Biochemist: The target is a cysteine peptidase family C39 domain-containing protein from Thermaceae.

Target sequence: MKAYRVDLEGLADYFRRGGLPVIGHVTKPQLHFLVIAGIVDPPGDGPAQVLLADPSWGRRIVPIEALVTEKGFSGVILLALPRSAAQMGRVRANQEAELSWALSRLRRLEALGGRWP

Starting minibinder: QLYPSPESVRDFLRAVVLILHPTGSDEDDVVYVADASPKLRKKARKFLRLVKALLDNDDDDEELIRRFREYFRFFAQ

Predicted starting complex, target first:
Amino acid sequence: MKAYRVDLEGLADYFRRGGLPVIGHVTKPQLHFLVIAGIVDPPGDGPAQVLLADPSWGRRIVPIEALVTEKGFSGVILLALPRSAAQMGRVRANQEAELSWALSRLRRLEALGGRWP
Amino acid sequence: QLYPSPESVRDFLRAVVLILHPTGSDEDDVVYVADASPKLRKKARKFLRLVKALLDNDDDDEELIRRFREYFRFFAQ
């Protein structure tokens, strides 16, 4: 088996090329899996953000670097490919809805002065 | 540190279902881990079965967290 080992640049490129959501392997607070739903580029020159569903922390929008610094991303992802074009379309529509929500939230935070936690 | 909350676990489970079974179609949908070893494929399938079992049970928050902590222990090894 080739497990996909990716660095953050490779992960960003995957999503920017229209990659589907993936399951990521992380080490913090302990070894576990989370969903990496996609990437958004906030308005302005801020760092790229990823949308996570983490069972420890919930749904999060974090700078992509935080996957390593805060979550301990191991570089391993699991990719599930839909079997049909119809399933592919549903997965992409759900992803697009989540990413649109994330981008809208980032735009509102930027309009409020651009302060991030 | 922080422990899973019921809300975080339910959000995670919904996100996994959206990736894997967005239509609710069942066992003919194959989780695709490209070039996975037999061992990693077995772990991935067991992960999906545990996620589905957690979703199929209409547990209260206390039971959900208890079951999900067993999940952490299993996959932390």

Structural biologist: Every structure and effect here comes from computational prediction of the interface, not from measurement.

Biochemist: What happens with S8P in the binder's first helix and A44V in its second?

Structural biologist: The pair is predicted to be helpful and is carried forward. Proline gives up serine's hydrogen bond to the target's G58 backbone but lies against P55, W57 and G58. Valine reaches target L78, where alanine had no lasting contact. Added nonpolar packing may explain the gain, though the pose also shifts and neither mutation is isolated.

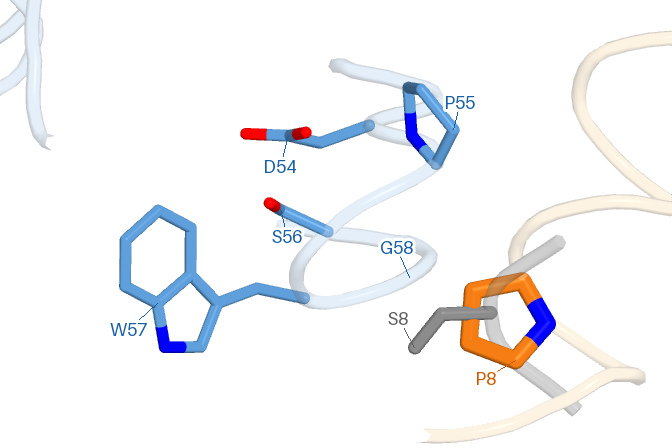
S8P beside target P55, W57 and G58, with the old side chain gray, the new one orange and target residues blue. Here and below, any dashes link polar atoms that lie close in one sampled model; only those that persist from model to model count as bonds in the text.

Biochemist: And A34S, in the binder's strand?

Structural biologist: It is predicted to be harmless, about level with the best design so far, and is not kept. Neither side chain holds a contact with the target, so the hydroxyl apparently has no partner in this pose.

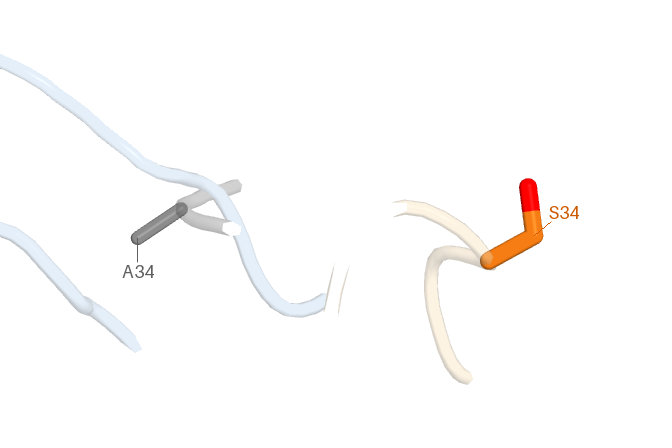
A34S, with the old binder overlaid on the new pose and no target residue close enough to draw.

Biochemist: What about I19L in the first helix, with D35N and A36G in the loop after the strand?

Structural biologist: This mutant is predicted to be helpful and becomes the best design so far. Leucine keeps target P21 while trading V35 for N94 and Q95, and the neighboring binder L18 gains a backbone hydrogen bond to target N94. Asparagine picks up target K2, while position 36 stays out of contact. The credit can't be divided.

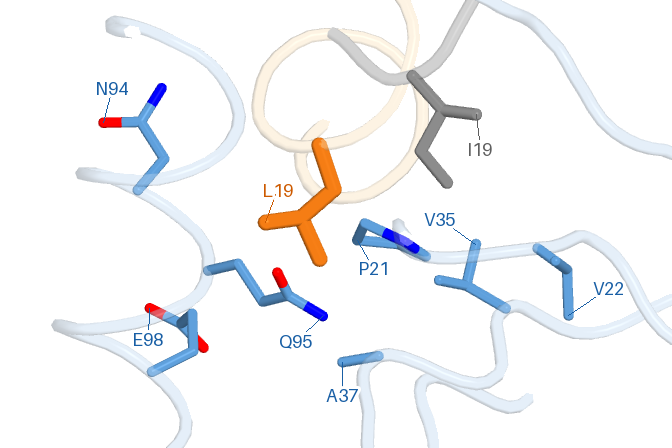
I19L among target P21, V35, N94 and Q95.

Biochemist: How does P8S fare with V31E in the strand and L40Q in the second helix?

Structural biologist: Together they are predicted to be harmful. Serine recovers its bond to target G58 but loses the packing on W57, and binder L2 and Y3 lose contacts nearby. That may outweigh glutamate's new backbone pairing with target L81. Glutamine only grazes target M1.

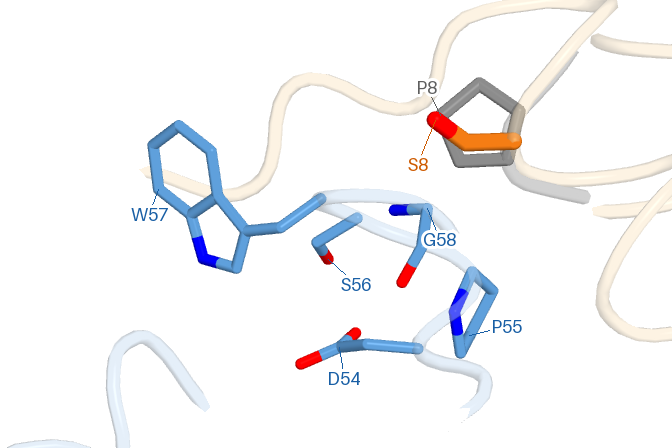
P8S beside the target stretch from D54 to G58.

Biochemist: What of L2I in the opening loop, L18T in the first helix and Y32W in the strand?

Structural biologist: They are predicted to be harmless, with no gain to carry forward. Isoleucine retains target Q30 and H32 but loses P29. Threonine keeps the backbone bond to target N94 without leucine's packing, while tryptophan spreads over target L78, L79 and A80. Gains and losses may cancel.

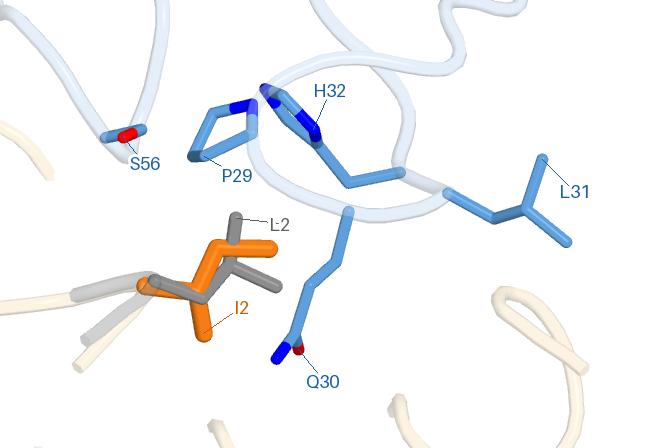
L2I near target P29, Q30, H32 and S56.

Biochemist: And V9F and L18S in the first helix, plus V31W?

Structural biologist: That combination is predicted to be very harmful. Beforehand, binder V9 rests on target P55, binder L18 on target N94, and binder V31 skims target L81. The mutant has no reliable placement, so contacts can't tell us which mutation is responsible.

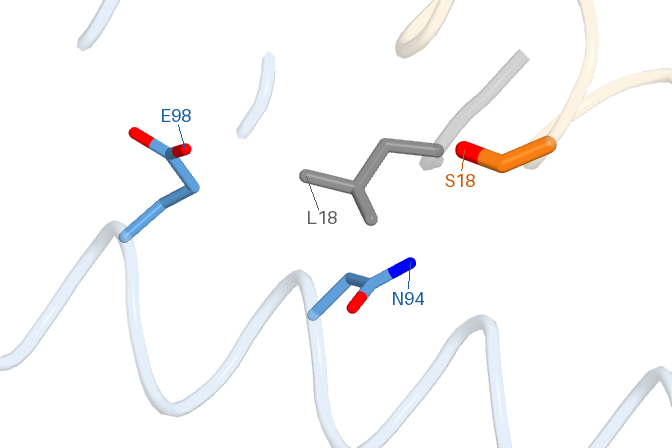
L18S with target N94 and E98.

Biochemist: What does P8G do alone?

Structural biologist: It is predicted to be severely harmful, and the complex can't be modelled with confidence. Glycine removes the ring that meets target P55, W57 and G58 and makes the backbone more flexible. Either could matter.

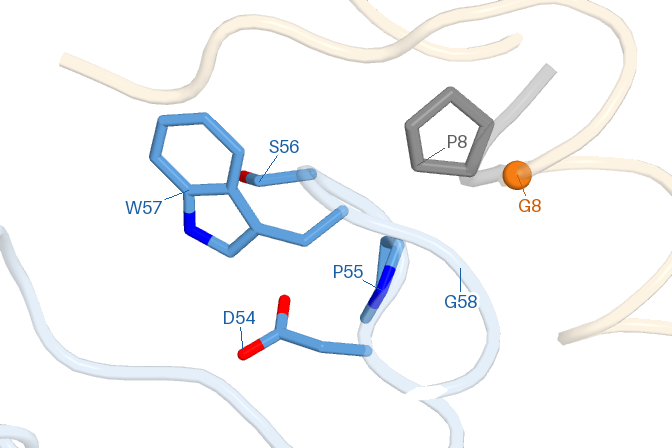
P8G next to target P55, W57 and G58.

Biochemist: How about F12L and L18A, both in the first helix?

Structural biologist: This pair is predicted to be very harmful. Binder F12 normally covers target L34, V35 and P55, and binder L18 leans on target N94. Smaller side chains may leave those surfaces poorly covered, but there is no trustworthy pose to confirm it.

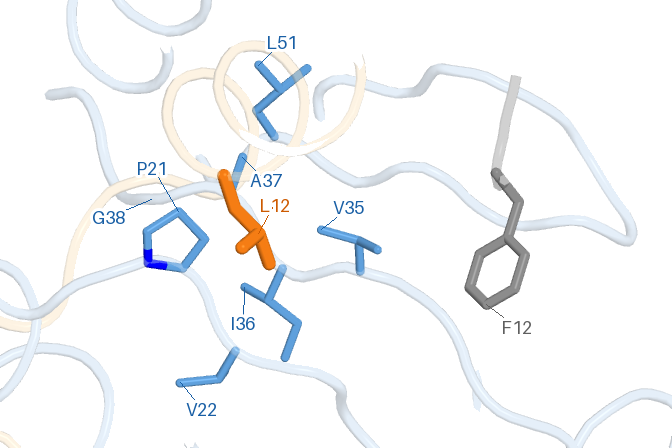
F12L overlaid on the earlier design's pose, near target P21, V35 and A37.

Biochemist: What does A34S do in the best design so far?

Structural biologist: Here it is predicted to be helpful, and it stays. Alanine only brushes target M1 and K2, whereas serine hydrogen-bonds to the target's I77 backbone and contacts L78. Binder V33 also pairs with the backbone of target L79, and binder N35 bonds to target I77. Since the same mutation made no difference earlier, its benefit seems to depend on one or more of I19L, D35N and A36G.

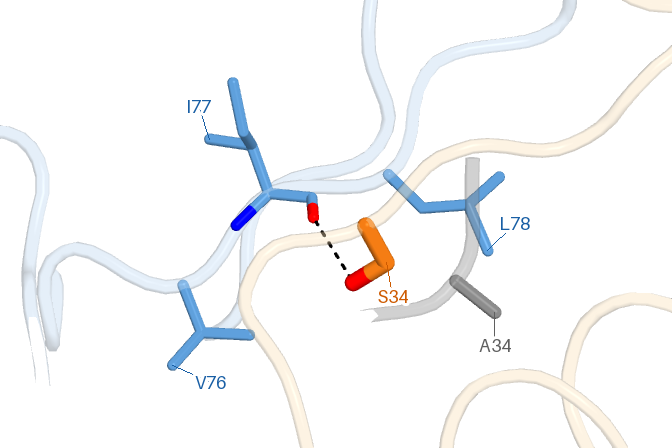
A34S by target V76, I77 and L78, with the old binder overlaid on the new pose.

Biochemist: And D28E, in the loop before the strand, with Y32F?

Structural biologist: These are predicted to be harmful. Position 28 keeps its backbone bond to target R83, but the ring at 32 moves from target A80 to M1. Binder V33 and S34 lose their bonds to target L79 and I77, which suggests that the strand pairing suffers.

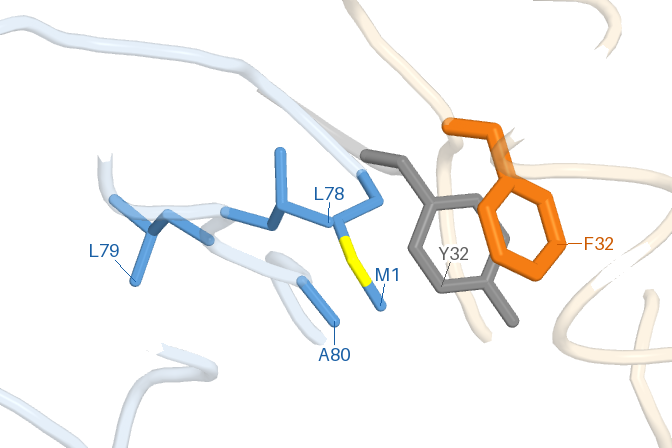
Y32F with target M1, L78, L79 and A80.

Biochemist: What about V30L and V31L in the strand, with R41Q in the second helix?

Structural biologist: The mutant is predicted to be harmful. Position 30 leaves target A80 and L81, and position 31 swaps its backbone pairing with target L81 for contact with P82. Position 41 stays off the interface. Disturbed strand pairing again looks like the cause.

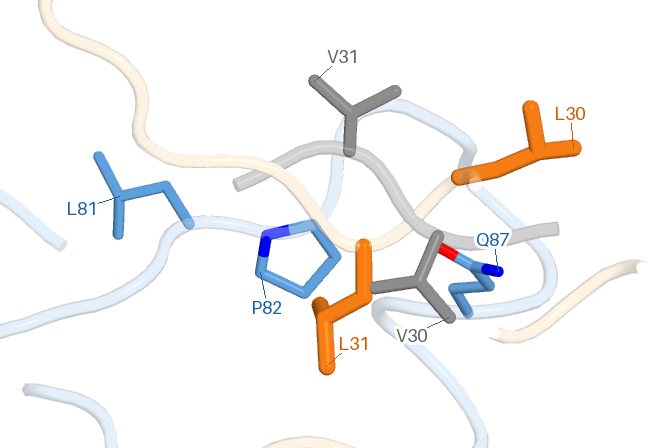
V30L and V31L near target L81, P82 and Q87, with the old binder overlaid on the new pose.

Biochemist: Suppose P8G comes with the loop mutations Y3I and T23P?

Structural biologist: That is predicted to be strongly harmful. Isoleucine loses tyrosine's contact with target P55, glycine hardly reaches target W57 and G58, and the new proline just skims target Q87 and R90. A new salt bridge from binder D11 to target R59 doesn't compensate. Given its effect alone, P8G is the likeliest cause.

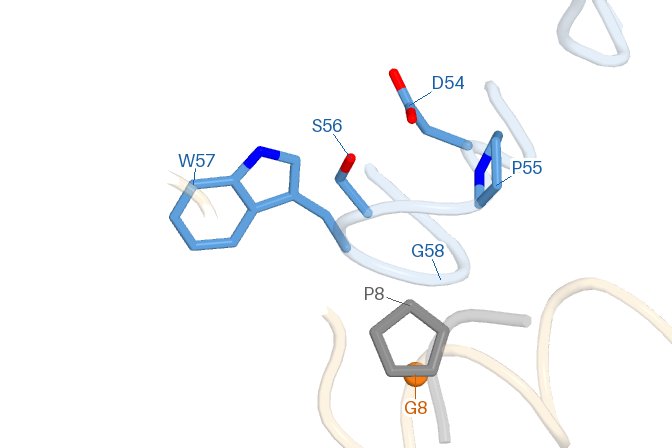
P8G alongside target residues D54 through G58.

Biochemist: And V9Y with T23N?

Structural biologist: They are predicted to be very harmful. Binder V9 has only a glancing contact with target P55, and binder T23 has no persistent one. With no dependable pose for the mutant, the contacts don't explain it. Both mutants with an aromatic at 9 fare badly, hinting at limited room, but each carries other mutations.

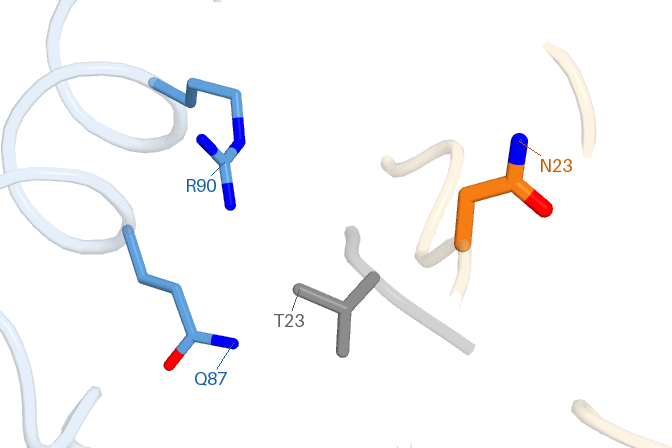
T23N overlaid on the earlier design's pose, near target Q87 and R90.

Biochemist: What does V30F do?

Structural biologist: It is predicted to be very helpful and is kept. Phenylalanine holds valine's contacts with target A80 and L81 and extends to P82 and Q87. Binder F12 also gains target F33, and binder V16 gains target I23. The flat ring may fit this surface in a way that branched leucine doesn't, although V30L never appears alone.

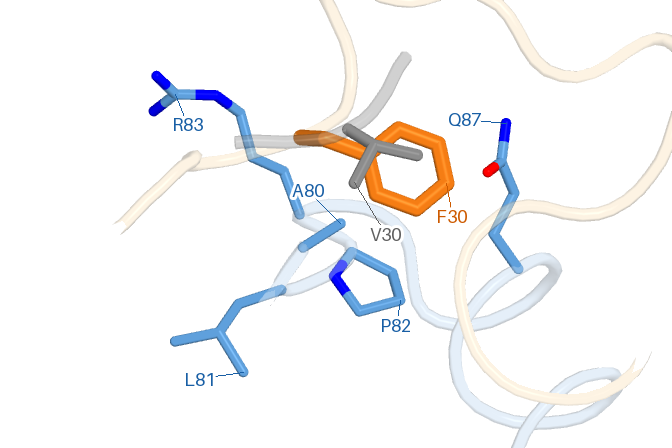
V30F against target A80, L81, P82 and Q87.

Biochemist: How about D11Q in the first helix, Y32F, and A76S in the third helix?

Structural biologist: The trio is predicted to be highly harmful. Alanine sits against target L31 and F33 and makes a backbone bond to H25, whereas serine keeps only a faint touch on L31. A hydroxyl may suit that nonpolar patch poorly. Glutamine bonds to the target's R59 backbone and phenylalanine adds target L78, but neither can be cleared of blame.

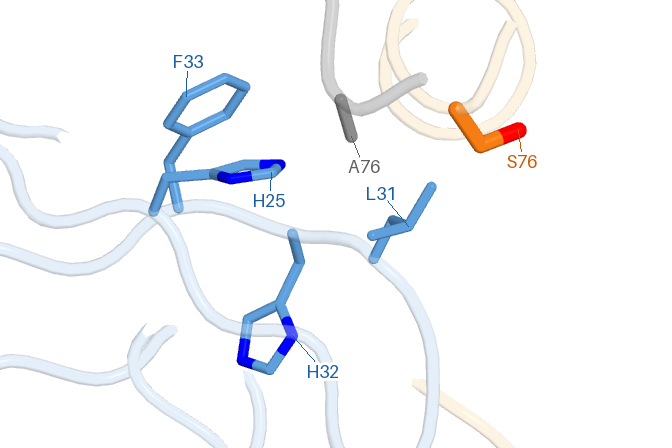
A76S beside target H25, L31 and F33.

Biochemist: And A15Y in the first helix with V31E?

Structural biologist: This mutant is predicted to be very harmful too. Tyrosine reaches beyond target V35 to A37, A53 and R59, and hydrogen-bonds to E98. However, position 31 loses target L81 and R83, and binder V16, L19 and L20 each lose contacts. The bulky ring may displace the helix, or the loosened strand may be responsible.

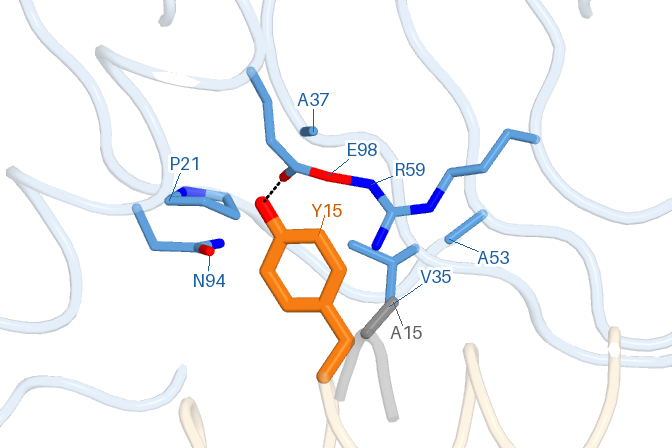
A15Y among target V35, A37, A53, R59 and E98.

Biochemist: Which design is best overall?

Structural biologist: The one carrying S8P, I19L, V30F, A34S, D35N, A36G and A44V. It is predicted to be far better than the start, with a confidently modelled interface.

Its sequence: QLYPSPEPVRDFLRAVVLLLHPTGSDEDDFVYVSNGSPKLRKKVRKFLRLVKALLDNDDDDEELIRRFREYFRFFAQ

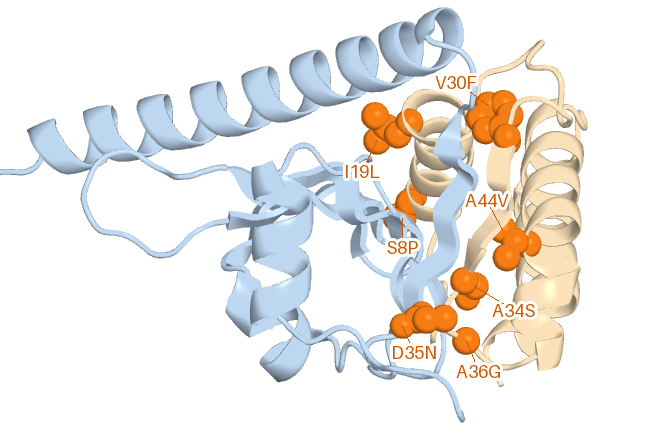
The final complex, with the target pale blue, the binder pale orange and side chains that differ from the start as orange spheres.

Biochemist: So what does this target want from a binder?

Structural biologist: The predictions favor a nonpolar helix face combined with a paired strand. On the helix, they favor proline at 8 against target P55, W57 and G58, phenylalanine at 12 over target F33 to V35, and leucines at 18 to 20 spanning target P21 to I23 and the helix around N94.

Along the strand, they favor valines at 31 and 33 pairing through their backbones with target L81 and L79, phenylalanine at 30 reaching target P82 and Q87, and small polar residues, serine and asparagine, at 34 and 35 bonding to the target's I77 backbone. Nonpolar binder V44, F47 and A76 cover the patch around target L78 and F33.

They most clearly disfavor glycine at 8. Aromatics at 9 or 15, a smaller residue at 12, glutamate at 31, phenylalanine at 32 and serine at 76 are also suspect, though only from combined mutations. New contacts tend not to pay when the strand pairing or the packing around target P55 is lost.